Stepwise changes to a minibinder against a C-type lectin domain-containing protein

The target is a C-type lectin domain-containing protein from Osteoglossocephalai.

Target sequence: MSAEVAEDHAHNPSFILSFFIVAADRSCEMCPVGWRLFSSRCYFFSASEGTRRKSWPDARADCVDRGADLVEVESKEKQIRLELLKALDLRDPHVWHLTGFWMGLRDIHTEGVWKWLNGTELTVGYWMDGEPNDQYSTEDCAATYLKPNPLKSWNDAPCSTKLYWICEKGQKKP

Starting binder sequence: MSGLTRKQLRDMFAVFRYNGDELLEENPSPAFDALREQHEAIVAEFEQAEANGASEDELEAIVQQQKALLREILALEESQ

Modelled complex:
């Protein structure tokens, strides 16, 4: 559904904000077909469309081509809900157990210091027990796996490993 | 439904049980009471079926019911 008034911020804010509010049927435009809505953001789970697994850089490029980036997980609530949505979105049961999903999280400069794509340092991670470890000899990237405890679901892997991925972007603004 | 092992089905059940527990705890209002009761019943049904040696197809049917219930809980939460 097209927005009736999609005005930029250069106009009179009080008048413009009133029109943004009346664009209430924007659920049709808030996330692309095949994406999931949560907390005013849209999420794409690559395995749901039968996409091929990709290295971290190629997965990131795919998200960027879709107008998004790899997912960032900034809270426990988001972690729990994303793991639920991922599990509900999988159509092929065999994919459930085969592979992980890349996130926008890397360990590229200082061992043990993980950073999100926006540059912020990871403070609380939802790692599997004993992870991350230092078994890989090159740049490591973080992936999330389907585990019984969603708060213990992350593992590191060489960024060249081919996995599925999760993209995230904001909803369209009214 | 061939191809899913008992371990895979137990893992799916555990994920959906964990999430159902969390969602229902976050929504204590009486509006969720019927769904809470159904969640508890599905959990008990899976545990009983597994203990009684139910087939993978039978276990999968229960897991699909569990998945459908979680969708209902999410839909109710969104409508609040």
């Amino acid at each position: 559904m097209s927005a009736e008034v999609a005005e930029d911020h250069a106009h009179n804010p009080s008048f413009i904000l009133s029109f943004f509010i009346v664009a209430a049927d924007r659920s049709c435009e808030m996330c692309p077909v095949g994406w999931r809505l949560f907390s005013s953001r849209c999420y794409f789970f690559s395995a749901s469309e039968g996409t091929r697994r990709k290295s971290w850089p190629d997965a990131r490029a795919d998200c960027v081509d879709r107008g998004a980036d790899l997912v960032e997980v900034e809270s426990k609530e988001k972690q729990i809900r994303l793991e639920l949505l991922k599990a509900l979105d999988l159509r092929d049961p065999h994919v459930w157990h085969l592979t992980g999903f890349w996130m926008g999280l890397r360990d590229i400069h200082t061992e043990g210091v993980w950073k999100w794509l926006n540059g912020t340092e990871l403070t609380v991670g939802y790692w599997m027990d004993g992870e991350p470890n230092d078994q890989y000899s090159t740049e490591d990237c973080a992936a999330t796996y389907l585990k019984p405890n969603p708060l213990k679901s992350w593992n590191d892997a060489p960024c060249s490993t081919k996995l599925y991925w999760i993209c995230e972007k904001g909803q369209k603004k009214p | 439904m061939s191809g899913l092992t008992r371990k895979q089905l137990r893992d799916m059940f555990a994920v959906f049980r964990y999430n159902g527990d969390e969602l229902l705890e976050e929504n204590p209002s009486p509006a969720f009471d019927a769904l809470r009761e159904q969640h508890e019943a599905i959990v008990a049904e899976f545990e009983q079926a597994e203990a009684n040696g139910a087939s993978e197809d039978e276990l999968e049917a229960i897991v699909q019911q569990q998945k459908a219930l979680l969708r209902e809980i999410l839909a109710l939460e969104e409508s609040q």

All structures and binding outcomes here are predicted by computation, and none comes from an experiment.

Step 1. The starting binder is the first template, and the first change is phenylalanine 16 to tryptophan, in helix 1. The phenylalanine rests against target Ala87, Leu88 and Trp96. With this change, affinity will probably decrease. The tryptophan variant cannot be placed reliably, perhaps because the larger ring does not fit, and Phe16 stays.

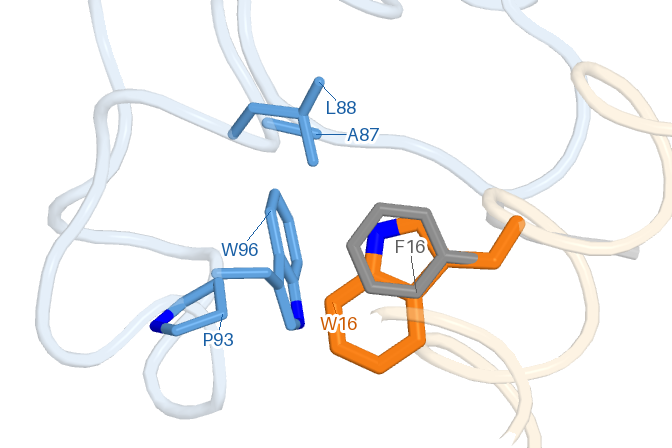
Phenylalanine 16 to tryptophan, with the old side chain gray, the new one orange, and target Ala87, Leu88, Pro93 and Trp96 blue. Here and below, any dashes link polar atoms that lie close in one sampled model; the text counts only contacts that most of the models share.

Step 2. Next comes glutamine 8 to tyrosine, early in helix 1, where the glutamine touches target His97. Following this change, the complex is predicted to be about equally stable, so the template stands. Tyr8 meets target Pro93 and Leu146, while binder Leu4 loses Pro93 and binder Met12 and Val15 lose Trp96. The gains and losses may cancel.

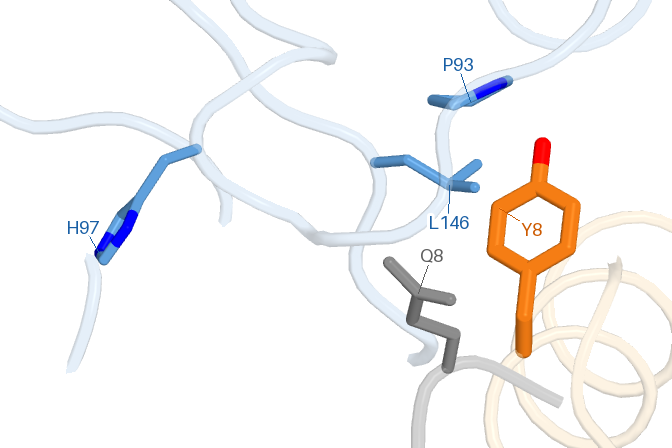
Glutamine 8 to tyrosine, with target Pro93, His97 and Leu146.

Step 3. Changing leucine 23 to valine shortens a helix 1 side chain that lies against target Arg81 and Leu84. The computed result is weaker binding. No dependable bound arrangement emerges; valine's shorter reach and lower helix preference could both contribute. Leu23 is kept.

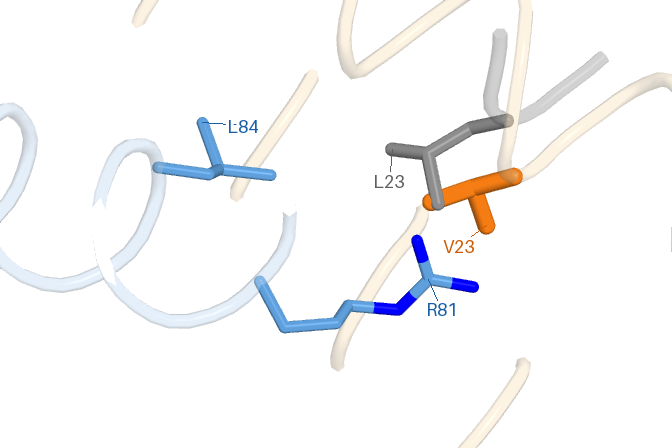
Leucine 23 to valine, with target Arg81 and Leu84.

Step 4. In helix 3, the change is arginine 71 to phenylalanine. The arginine leans on target Leu88 and hydrogen-bonds to its backbone. After this swap, affinity is expected to fall. The variant's placement is uncertain, though a rigid ring may be a poor substitute for a flexible, polar side chain here. Arg71 remains.

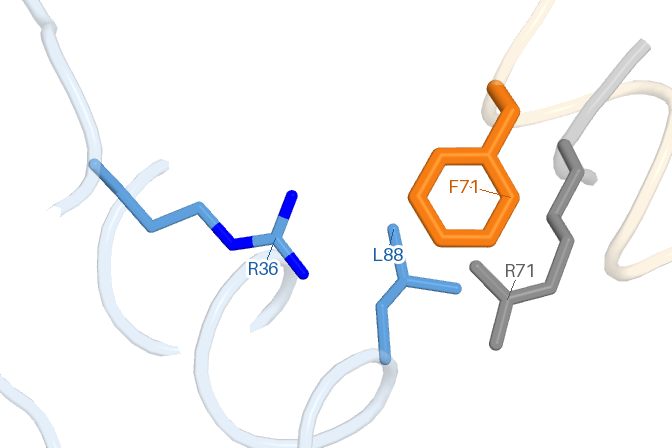
Arginine 71 to phenylalanine, with target Arg36 and Leu88.

Step 5. This step changes asparagine 19 to isoleucine in helix 1, where the asparagine contacts target Leu84. The modelled complex becomes far more stable. Ile19 touches target Glu83 as well as Leu84. Nearby, binder Glu22 gains a salt bridge to target Lys76, and binder Leu23 shifts from target Leu84 to Ile80. A branched hydrocarbon probably suits this largely nonpolar helix face better than a polar amide does. This variant becomes the template.

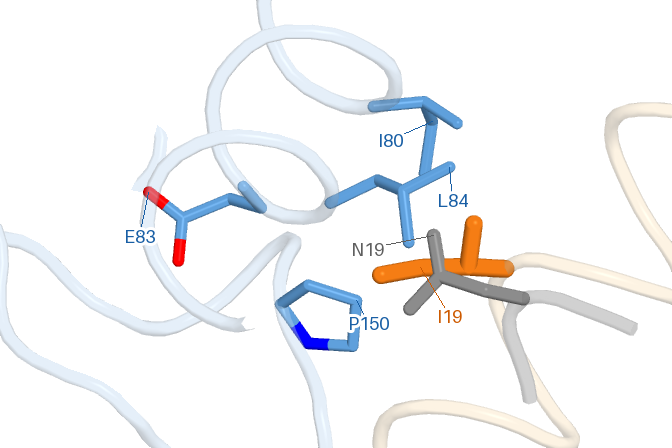
Asparagine 19 to isoleucine, with target Ile80, Glu83, Leu84 and Pro150.

Step 6. Changing glutamate 77 to phenylalanine, in binder helix 3, replaces a salt-bridge partner of target Arg81. The calculation gives weaker binding. The ring lies against Arg81, but that probably does not repay the lost charge pair, and binder Val15 and Phe16 lose contact with target Trp96 and Leu84, respectively. The glutamate stays.

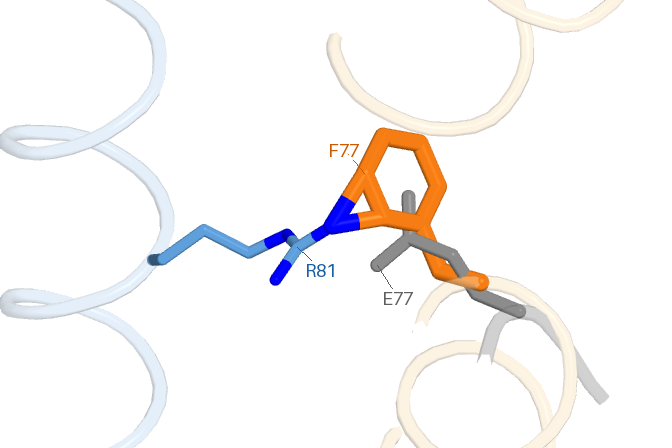
Binder glutamate 77 to phenylalanine, with target Arg81.

Step 7. Next door, glutamate 78 to lysine reverses the charge of a residue that only grazes target Leu37, Phe38 and Ser39. With this reversal, predicted affinity drops. Lys78 finds no lasting partner on the target, so the contacts do not explain the loss. The template is unchanged.

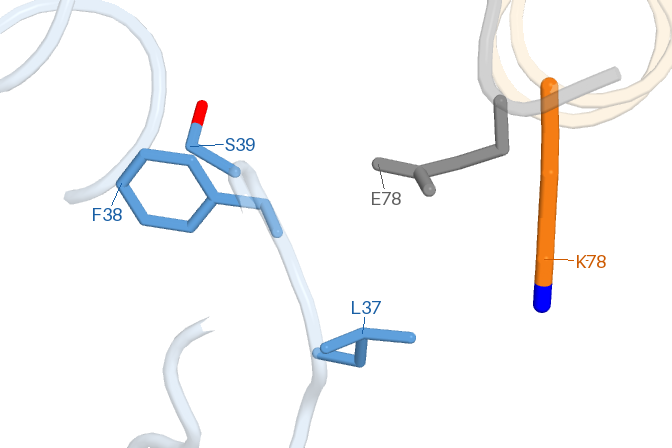
Glutamate 78 to lysine, with target Leu37, Phe38 and Ser39.

Step 8. Back in helix 1, the change is glutamate 26 to arginine. The glutamate forms a salt bridge with target Arg81 but sits near the like charge of target Glu77. Following the swap, the complex is predicted to be less stable. Arg26 pairs with target Glu77 but now lies near the positive Arg81, and binder Leu23 loses its hold on target Ile80 and Arg81. The change seems to trade one repulsion for another while disturbing packing, and Glu26 is retained.

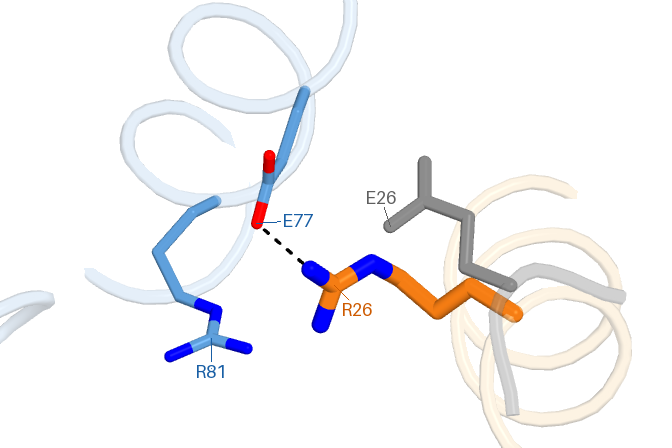
Glutamate 26 to arginine, with target Glu77 and Arg81.

Step 9. This step changes glutamine 8 to glutamate. In the current template, the glutamine merely brushes target Pro93, His94 and His97. Computed binding is tighter. Glu8 hydrogen-bonds to His94, plausibly because a carboxylate is a stronger acceptor than an amide of similar size. Glu8 joins Ile19 in the template.

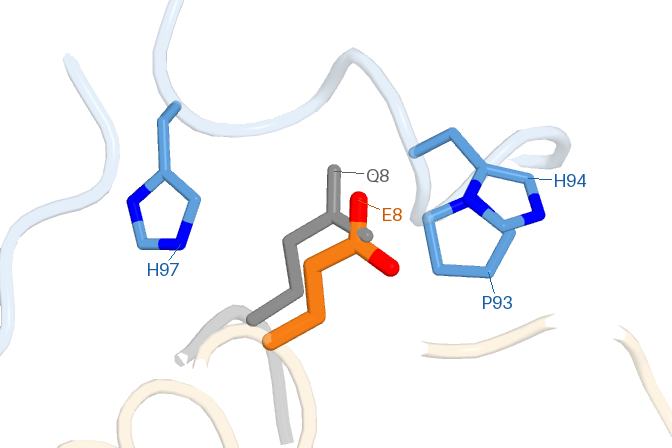
Glutamine 8 to glutamate, with target Pro93, His94 and His97.

Step 10. Changing glutamate 22 to aspartate shortens a helix 1 residue that pairs with target Lys76 and rests on Ile80. With the shorter acid, affinity is expected to fall sharply. Asp22 still touches Ile80 but loses the salt bridge, and binder Leu23 and Glu26 both let go of target Arg81. The charge apparently needs glutamate's reach, so Glu22 stays.

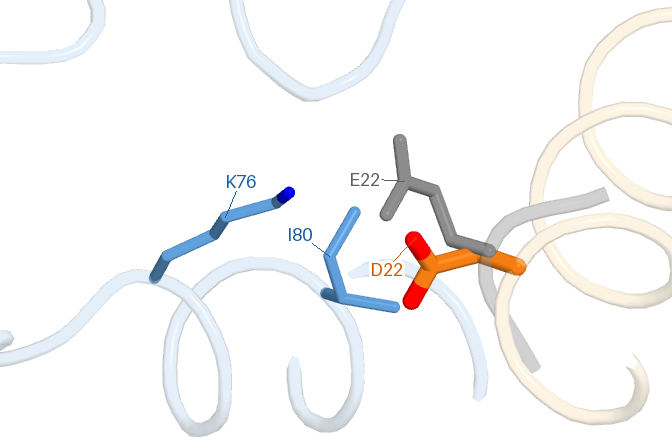
Glutamate 22 to aspartate, with target Lys76 and Ile80.

Step 11. The next change is methionine 12 to valine, where helix 1 meets target Trp96. Afterward, the modelled complex is far less stable. Val12 still touches Trp96, but binder Val15 no longer does. The long, flexible methionine may let this stretch of helix settle against the target's ring, and it is kept.

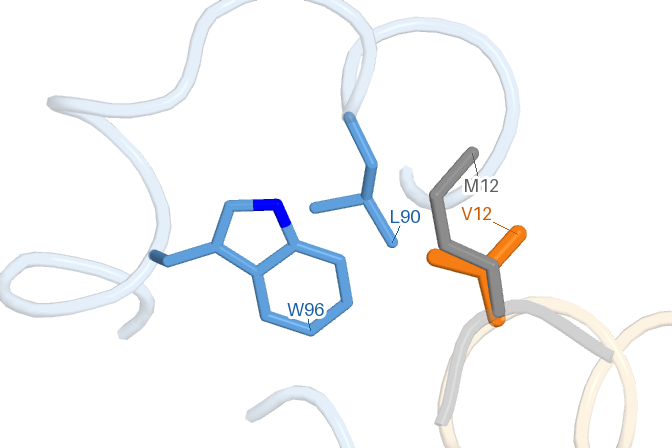
Methionine 12 to valine, with the old binder laid onto the new pose beside target Leu90 and Trp96.

Step 12. Now comes isoleucine 19 to methionine. The isoleucine contacts target Glu83, Leu84 and Pro150. The computed result is much weaker binding. Met19 touches the same residues, while binder Ala14 loses target Pro148 and other contacts form, which hardly explains so large a drop. Since both asparagine and methionine fare worse, isoleucine's compact, branched shape may matter along with its nonpolar character. Ile19 remains.

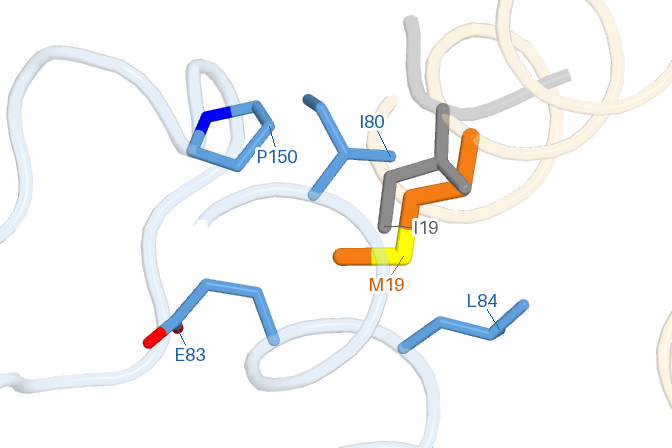
Isoleucine 19 to methionine, with target Ile80, Glu83, Leu84 and Pro150.

Step 13. Binder glutamate 77 to phenylalanine is tried on the template that now carries Glu8, where the glutamate still pairs with target Arg81. With this change, predicted affinity again decreases. Phe77 rests on Arg81 and binder Glu78 reaches target Phe38, but the salt bridge goes, as does the contact of binder Phe16 with target Leu84. The repeat suggests that a charged partner suits Arg81 better here, and the template stands.

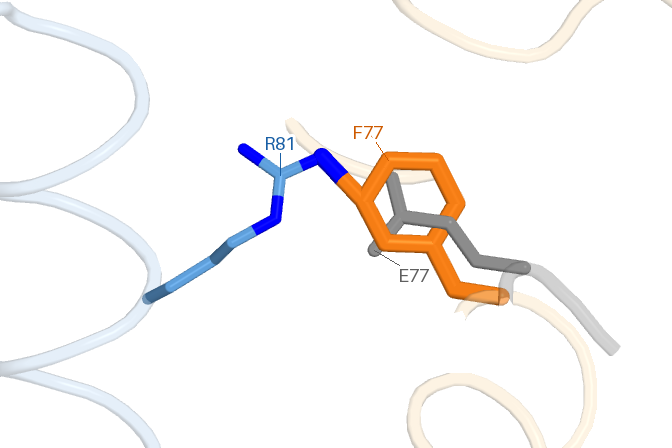
Binder glutamate 77 to phenylalanine in the Glu8 template, with target Arg81.

Step 14. Changing valine 15 to phenylalanine enlarges a helix 1 residue that touches target Trp96, Lys147 and Pro148. Following this change, the complex is predicted to be more stable. Phe15 keeps those partners and adds target Glu83, Ala87, Leu146 and Pro150. The ring probably fills space between the target's helices and loop that valine leaves open. Phe15 enters the template.

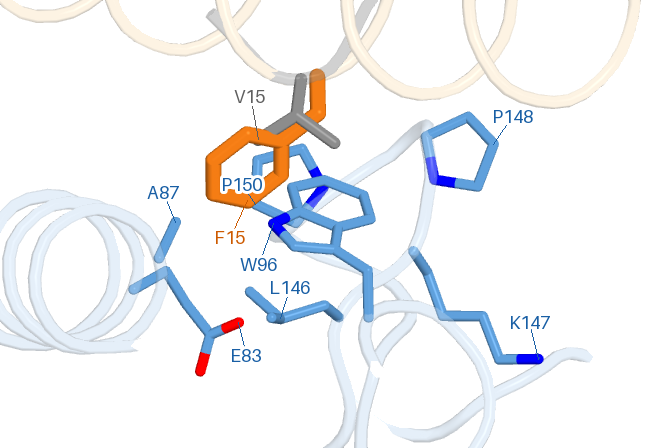
Valine 15 to phenylalanine, with target Glu83, Ala87, Trp96, Leu146, Lys147, Pro148 and Pro150.

Step 15. In helix 3, the change is leucine 74 to phenylalanine, where the leucine touches target Leu85. Computed binding is essentially unaltered. Phe74 reaches target Arg81 and Leu84 as well as Leu85, but the wider contact seems to add little to what leucine provides. Leu74 is kept.

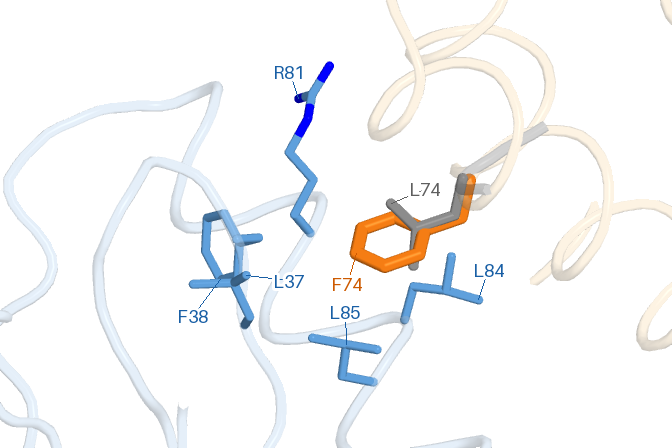
Leucine 74 to phenylalanine, with target Leu37, Phe38, Arg81, Leu84 and Leu85.

The best design is the template from step 14, which is predicted to bind far better than the starting binder and has a confidently modelled interface. It carries glutamine 8 to glutamate, valine 15 to phenylalanine and asparagine 19 to isoleucine.

Final binder sequence: MSGLTRKELRDMFAFFRYIGDELLEENPSPAFDALREQHEAIVAEFEQAEANGASEDELEAIVQQQKALLREILALEESQ

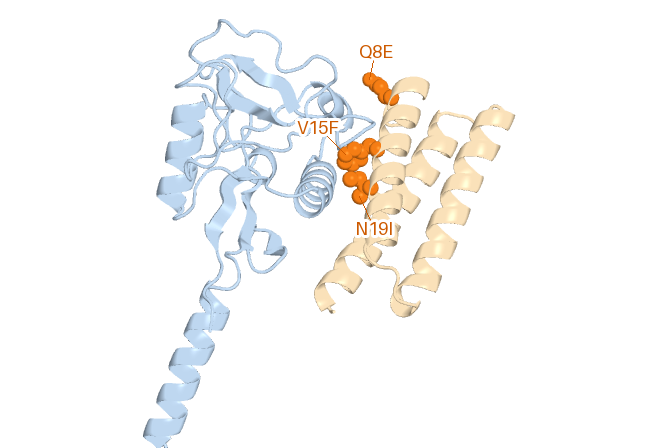
The whole final complex, with the target pale blue, the binder pale orange and the changed side chains as orange spheres.

For this target, the predictions favor a binder whose helix 1 presents a closely fitted nonpolar face. A phenylalanine at binder position 15 spans target Ala87, Trp96 and the loop from Leu146 to Pro150, and an isoleucine at 19 fits against target Ile80, Leu84 and Pro150. Binder Met12, Phe16 and Leu23 complete that face, while Arg71 and Leu74 in helix 3 cover target Leu88 and Leu85.

Around this core, the predictions favor glutamates on the binder: at 22 for target Lys76, and at 26 and 77 for target Arg81. Glutamate is also favored at 8, although its hydrogen bond to target His94 is not evident in the final model. They disfavor shortening binder residues 12, 22 or 23, enlarging 16 to tryptophan, placing asparagine or methionine at 19, reversing the charge at 26 or 78, and replacing the charged residues at 71 or 77 with phenylalanine.